Mutations in a nanobody designed against a Streptomyces albus ester cyclase

Target ester cyclase: MNDRRFSDLDESVQDELTYNDKVLTRQEYADMIAADIKAVPDLRFDAHLLLTDDDIVACRLWFDCTPTGTLFGQTPTGRRISFGEHVFYRFRAGRIAQVWSLIDRDAVATQLTG

Starting nanobody: QVQLQESGGGLVQAGGSLRLSCAAAGRTRFIISIGWFRQAPGKEREFVGTMWLGNGRTYYADSVKGRFIISRDNAKNTVYLQMNSLKPEDTAVYYCAAKGLFPFLGGVENYWGQGTQVTVSS

Predicted complex (target, then binder):
């Protein structure tokens, strides 16, 4: 079996991690991200700030998209929106062990509803 | 999309040195770390070392600490693994690996090169 180990090593996340202080399996976490990505096929993003210290990465991401599906609980309206995410990662053995993510959901809701 | 291409592998006598290169192309400005893993026949892939691109800090597995040095050339989007004082136990396929930012909820992606063989003879 070492052939199947390559697929395991494609994972960037521990078997279990904490996401905003909630324990998730790798699959649960991947499913959450996949759902959000489906809603925004034209997504562009940029890292406005990226800081690293030991096993911690902290960044501010800026997004620009026109949602075509539900995003963060908001129904699409055809409007183009921009918003930020602040995120801290803690890694263990090269894989994500903890994530604290804060997305500006109020900005999303305001821009979609006008 | 990030593409990684390793080079520099080969056959070397114990005690010798070898330098591996990993050239990155594509959406490289979102890469947060580039590092090296290796896999010997019949063994699981193991961590060798990594560099955090934000501050250039490096981390190494105990088995290579003091012998292997990771460095970079930002002008060429290239990370190097300088392997000194090589031992037969260092024989493996060496893989370059990058972690890149992925949108939402703190996601990251791993990207892997195809690997380059390093053989250390005694």
């Amino acid at each position: 079996m070492n052939d199947r180990r390559f697929s395991d090593l494609d994972e960037s996340v521990q078997d279990e991690l904490t996401y905003n202080d909630k324990v998730l399996t790798r699959q649960e976490y991947a499913d959450m991200i996949a759902a959000d990505i489906k809603a925004v096929p034209d997504l562009r993003f940029d890292a406005h700030l990226l800081l690293t210290d030991d096993d911690i990465v902290a960044c501010r991401l800026w997004f620009d998209c026109t949602p075509t599906g539900t995003l963060f609980g908001q129904t699409p309206t055809g409007r183009r929106i921009s918003f930020g995410e602040h995120v801290f990662y803690r890694f263990r053995a090269g894989r994500i062990a903890q994530v604290w993510s804060l997305i500006d959901r109020d900005a999303v809701a305001t821009q979609l509803t006008g | 999309q990030v593409q990684l291409q390793e080079s520099g592998g080969g056959l070397v006598q114990a005690g010798g040195s070898l330098r591996l290169s990993c050239a990155a192309a594509g959406r490289t400005r979102f890469i947060i770390s580039i590092g090296w893993f290796r896999q010997a026949p019949g063994k699981e892939r193991e961590f060798v070392g990594t560099m955090w691109l934000g501050n250039g800090r490096t981390y190494y597995a105990d088995s290579v600490k003091g012998r292997f040095i990771i460095s970079r050339d930002n002008a060429k989007n290239t990370v190097y693994l300088q392997m000194n004082s090589l031992k037969p136990e260092d024989t493996a396929v060496y893989y370059c690996a990058a972690k890149g930012l992925f949108p939402f909820l703190g996601g990251v992606e791993n990207y892997w090169g195809q690997g380059t063989q390093v053989t250390v003879s005694s």

Numbering is sequential along each chain, rather than by an antibody scheme. The site includes a largely hydrophobic pocket formed by the target's helices (I33, I37) and strands (F45, F63, F83), with polar Y19, Y29, E85 and Y89 alongside. The nanobody's CDR3 enters this pocket, while CDR1 and CDR2 cover the neighboring strands and loops. All structures and outcomes here come from computation, not measurement. Each candidate is compared with the parent, the best design so far. Mutated positions belong to the nanobody, and the residues they contact belong to the target.

In silico, L105G in CDR3 should greatly raise affinity. The leucine's contacts with target Y19, M32 and I33 disappear, but the backbone hydrogen bonds to Y29 and E85 remain, and nanobody F104 gains one to Y19. A smaller, more flexible residue probably lets the loop settle against these polar groups. This candidate becomes the parent.

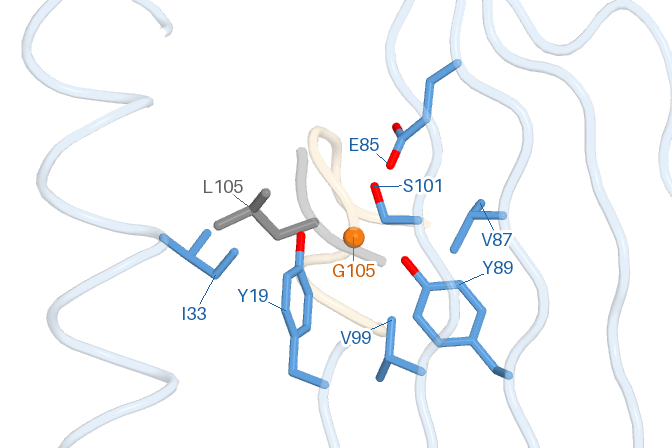
L105G near target Y19, I33 and E85, with the old side chain gray, the new one orange and target residues blue. These views use one predicted model apiece and draw its polar contacts as dashes; the text counts only contacts that most of the models share.

Swapping in G106L and Y111W, both in CDR3, is predicted to leave a much weaker binder. L106 reaches target I33 but loses glycine's backbone hydrogen bond to Y89. Neither residue at 111 makes a steady contact, so 106 is the likelier cause. The parent stays.

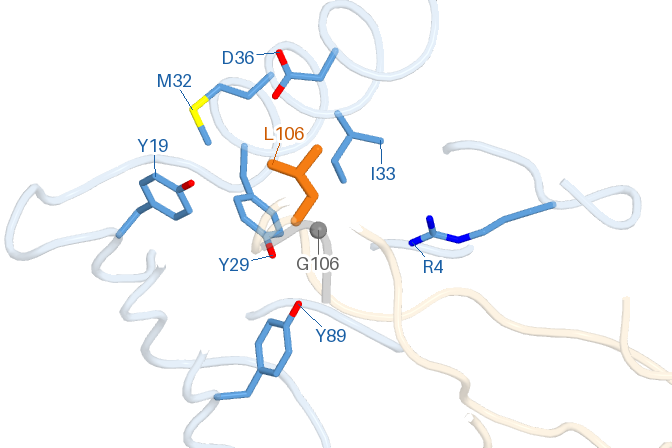
G106L near target Y29, I33 and Y89.

Computationally, the candidate carrying F102P and G106W in CDR3 binds far less favorably than the parent. Proline gives up phenylalanine's contacts with target I33 and I37 and only grazes F45. Tryptophan reaches D36, I37, L43, F63 and F72 and hydrogen-bonds to E85, but the backbone bonds to Y29 and Y89 vanish and the nanobody shifts. The added bulk may displace the loop, and the pair is dropped.

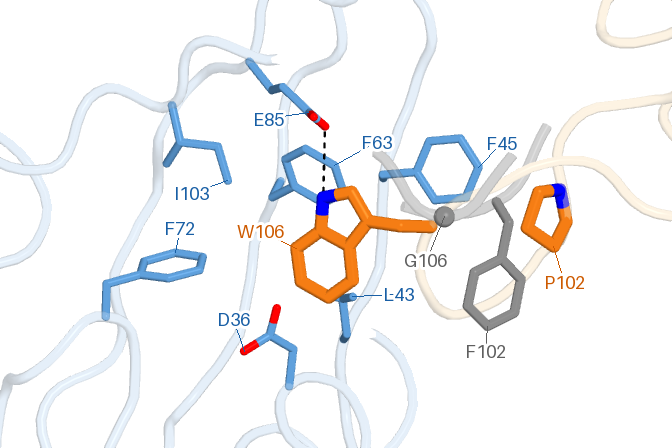
G106W and F102P near target L43, F45, F63 and E85.

In silico, G105L with N110D in CDR3 should sharply lower affinity. Leucine regains target Y19, M32 and I33, while its neighbors lose backbone bonds to Y19 and Y89. N110 had hydrogen-bonded to target E11, whereas aspartate puts a like charge beside it. Repulsion may add to the cost of leucine seen earlier. Neither mutation is kept.

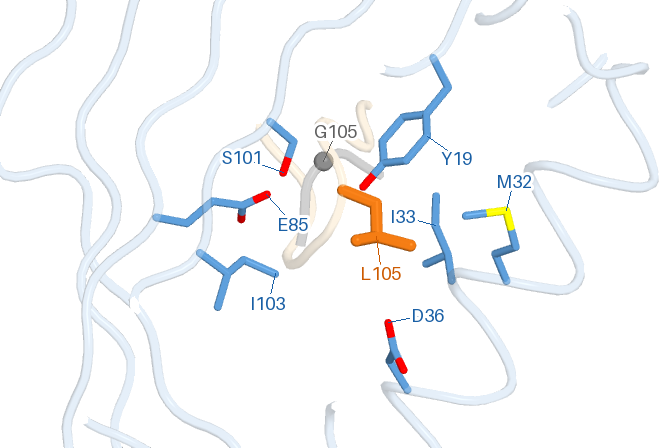
G105L near target Y19, M32 and I33.

Swapping in N55K in CDR2 and L101R in CDR3 is expected to weaken binding greatly. N55 had only brushed target T52 and D54, while L101 lay against L50, C59 and Y89. No reliable bound structure emerges, so the new contacts are unknown, although burying arginine's charge on that nonpolar surface is a plausible cause. The parent stays.

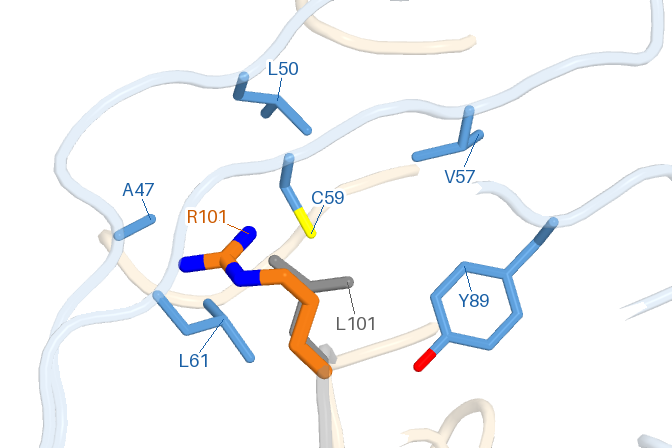
L101R near target L50, C59 and Y89.

Computationally, the candidate with L101V and G107S in CDR3 binds less favorably than the parent. The shorter valine makes only glancing contact with target F45, L50, C59 and L61, where leucine rested against L50, C59 and Y89. Serine keeps the backbone bond to Y29 but loses that to Y89. Either loss could matter, and both mutations are dropped.

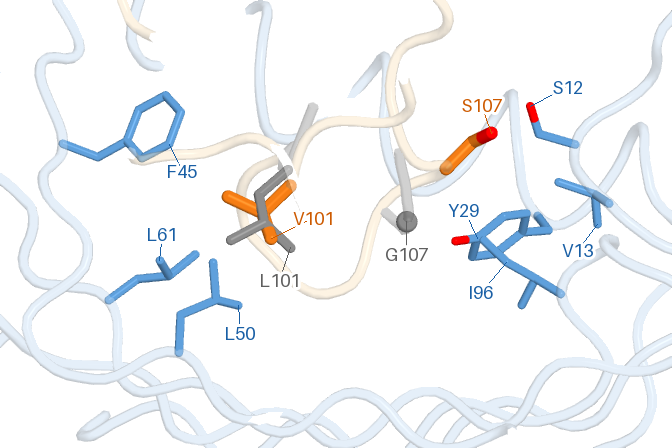
L101V and G107S near target Y29, L50 and L61.

In silico, I32S in CDR1 with P103I in CDR3 should greatly lower affinity. In the parent, I32 touches target L50 and V57, and P103 sits among I37, L43, F45 and F63. The candidate cannot be placed on the target with confidence. Lost hydrophobic contact or an altered loop shape could be responsible. The parent stays.

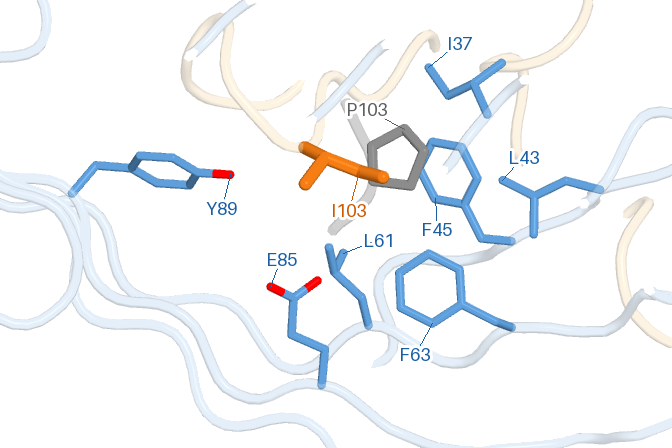
P103I near target I37, L43, F45 and F63.

Swapping in W52L in CDR2 and F104L in CDR3 is predicted to give a stronger binder. L52 keeps target T52 and F91 and exchanges V57 for D55. L104 retains D36, I37, L43, F63 and F83 but loses V40, F72, I103 and the backbone bonds to Y19 and E85. Nanobody F37 and T50 newly reach target E11 and G94, respectively. Smaller side chains may let the nanobody seat differently, though neither mutation is isolated. Both are carried forward.

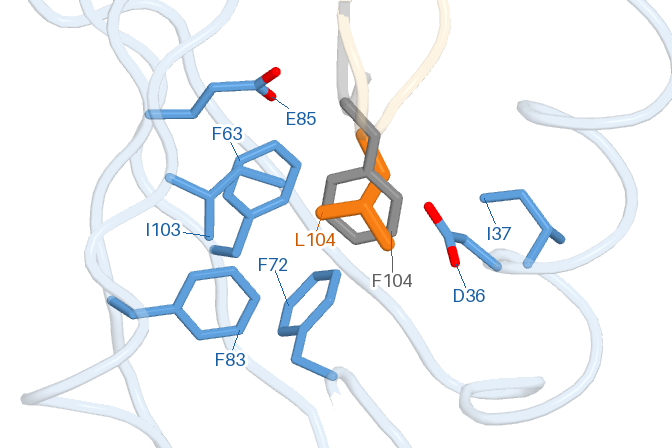
F104L near target I37, F63, F72 and F83.

Computationally, the candidate with F30I in CDR1 and K99L in CDR3 binds more favorably than the parent. I30 keeps target F45 but leaves D46 and A47, and nearby nanobody R27 gains a hydrogen bond to the F45 backbone. L99 still touches S12 and F91, without lysine's hydrogen bond to S12 or contact with I96. Removing a charge beside an aromatic ring may help, but the credit belongs to the pair, which joins the parent.

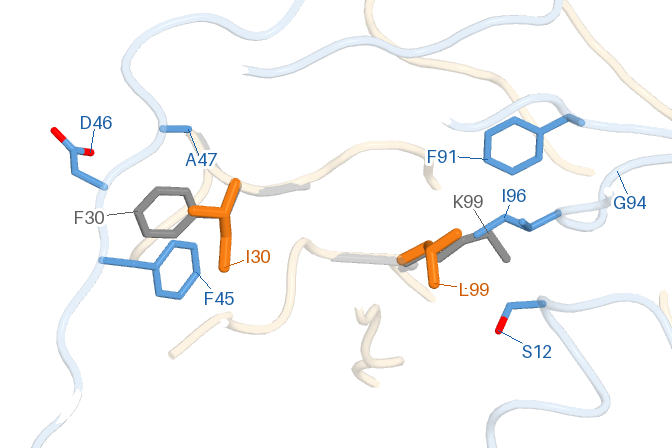
K99L and F30I near target S12, F45 and F91.

In silico, I32L in CDR1 should leave affinity about unchanged. Leucine keeps target Y89 and trades V57 and F91 for L50. This hydrophobic strand surface appears to accept either isomer. The parent retains isoleucine.

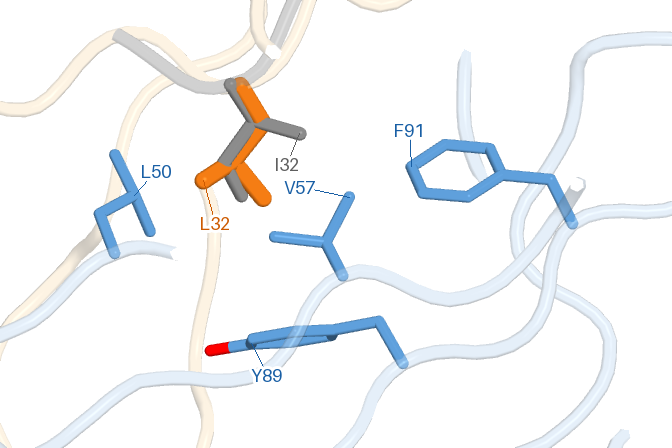
I32L near target L50, V57, Y89 and F91.

Swapping in P103N and G105D in CDR3 is expected to leave an about equally good binder. Asparagine keeps target L43 but loses F45 and F63. Aspartate preserves the backbone bonds to Y19 and E85 and touches M32, though its charge lies near acidic D36 and E85. The contacts do not explain why this is tolerated. The parent stays.

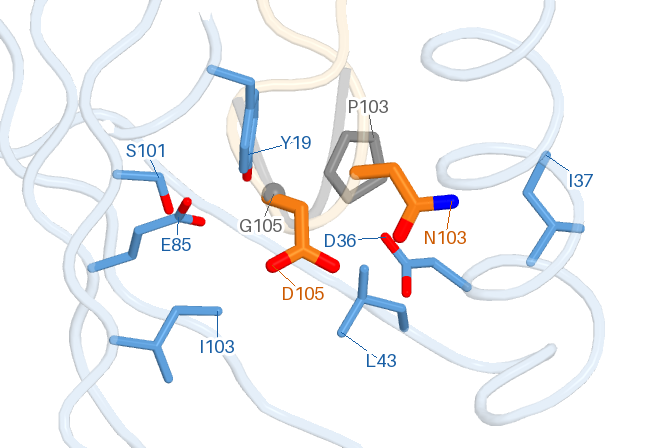
G105D and P103N near target D36, L43 and E85.

Computationally, the candidate with G106N and N110I in CDR3 binds far less favorably than the parent. N106 adds a hydrogen bond to target Y19 but loses the backbone bond to Y89, as the other replacements of this glycine do. I110 still touches D8, but its nonpolar side chain cannot keep asparagine's hydrogen bonds to the D8 backbone and S12. Either loss may contribute, and the pair is dropped.

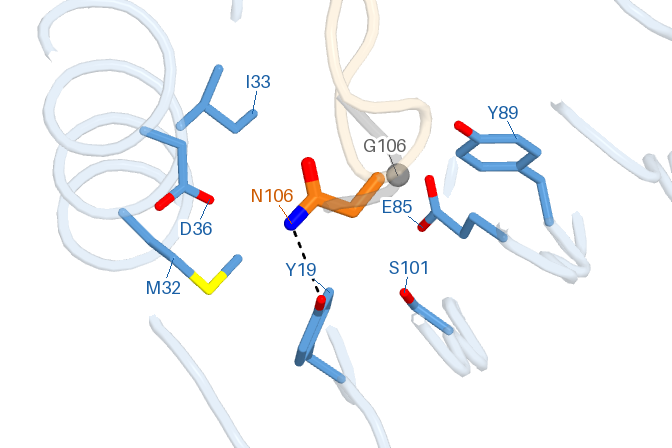
G106N near target Y19, E85 and Y89.

In silico, L52Q in CDR2 with G105I in CDR3 should sharply lower affinity. Glutamine loosens leucine's contacts with target T52 and F91. Isoleucine keeps the backbone bonds and adds contacts with M32, I33, D36, F72 and I103. As with leucine, hydrophobic bulk at 105 may crowd the loop, though the loss at 52 could also count. The parent stays.

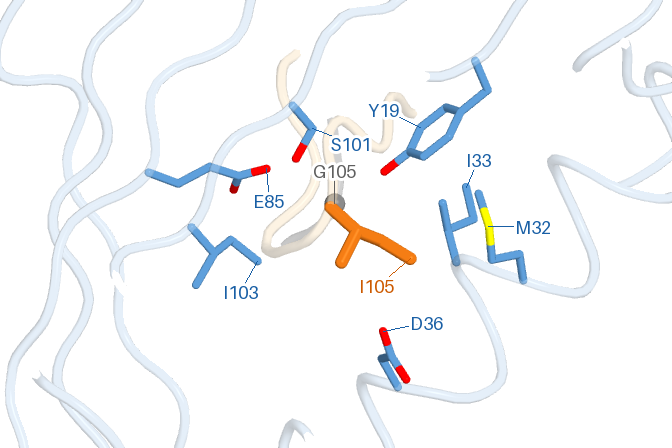
G105I near target M32, I33, D36 and I103.

Swapping in Y59H in CDR2 and L104H in CDR3 is predicted to give a weaker binder. H59 keeps target A93 and G94 but loses F91, and H104 keeps D36, L43 and F63 but loses F83. Polar histidine probably suits these aromatic surroundings less well. Neither mutation is kept.

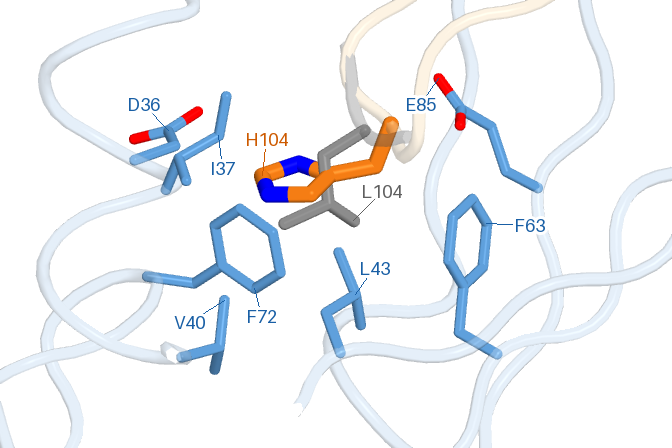
L104H near target D36, L43 and F63.

Computationally, the candidate with G107M in CDR3 binds comparably to the parent. Methionine reaches target F6, L9, Y29, A30 and I33, and the backbone bond moves from Y89 to Y29. There is evidently room for a side chain here, but filling it brings no predicted gain. Glycine stays.

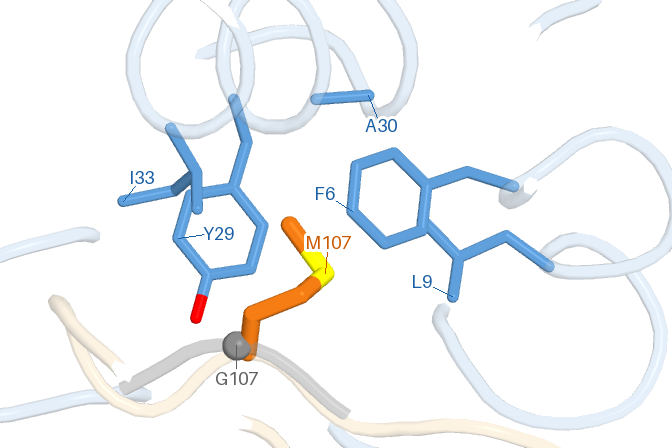
G107M near target F6, L9, Y29 and I33.

In silico, Y59F in CDR2 with L104I in CDR3 should make little difference to affinity. F59 keeps tyrosine's contacts with target F91, A93 and G94, suggesting that the hydroxyl is dispensable. I104 keeps leucine's contacts and adds I37 and F72. Both preserve hydrophobic character, and the parent stays.

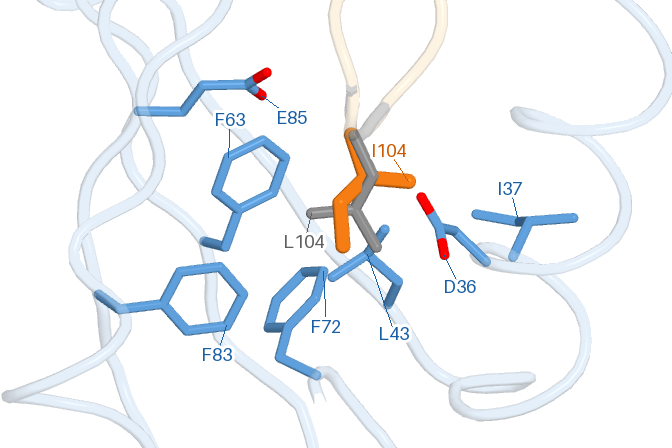
L104I near target I37, F63, F72 and F83.

Swapping in I32W in CDR1 and P103H in CDR3 is expected to weaken binding. Tryptophan gains target L50 and C59 but loses F91. Histidine trades F45 and F63 for D36 and I37, and nanobody L101 and F102 lose Y89 and I33, respectively. Since the tolerated asparagine at 103 also loses F45 and F63, the bulk of the new rings is a likelier cause. The pair is dropped.

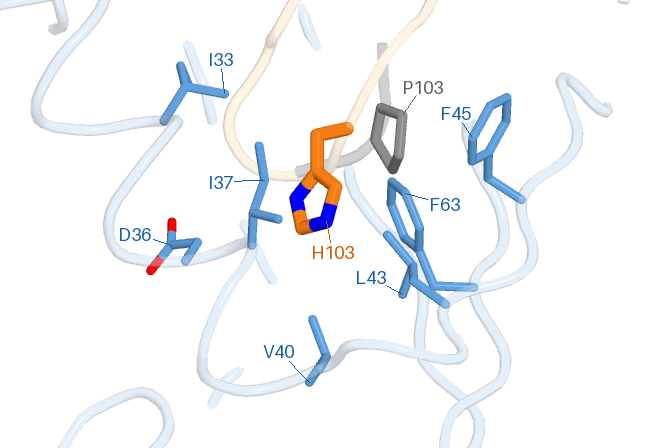
P103H near target D36, I37, L43 and F45.

The best design overall carries F30I, W52L, K99L, F104L and L105G. It has a confidently modeled interface and is predicted to bind far better than the starting nanobody.

Final nanobody: QVQLQESGGGLVQAGGSLRLSCAAAGRTRIIISIGWFRQAPGKEREFVGTMLLGNGRTYYADSVKGRFIISRDNAKNTVYLQMNSLKPEDTAVYYCAALGLFPLGGGVENYWGQGTQVTVSS

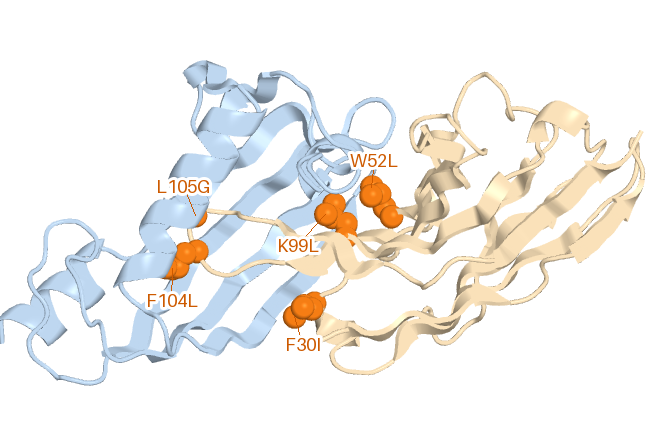
The final complex, with the target pale blue, the nanobody pale orange and side chains that differ from the start as orange spheres.

For this target, the predictions favor a CDR3 that combines hydrophobic side chains with a close-fitting backbone. Nanobody L101, F102, P103 and leucine or isoleucine at 104 fill the pocket, while glycines at 105 to 107 hydrogen-bond through the backbone to target Y19, Y29, E85 and Y89. Position 106 appears the least tolerant of these glycines, as 105 accepts aspartate alongside P103N and 107 accepts methionine. Around target F91, the favored nanobody residues are medium-sized and aliphatic at 32, 52 and 99, with tyrosine or phenylalanine at 59. At the edges, N110 hydrogen-bonds to target D8 and S12, and nanobody R29, R45 and R57 form salt bridges with target D46, E11 and D54, though these arginines are never varied.

The predictions disfavor hydrophobic bulk at nanobody position 105 most directly. From paired mutations, and so less certainly, they also argue against any side chain at 106, a charged or shorter residue at 101, proline at 102, isoleucine or histidine at 103, histidine at 104, serine or tryptophan at 32, and aspartate or isoleucine at 110. Throughout, extra contact alone is a poor guide to predicted affinity.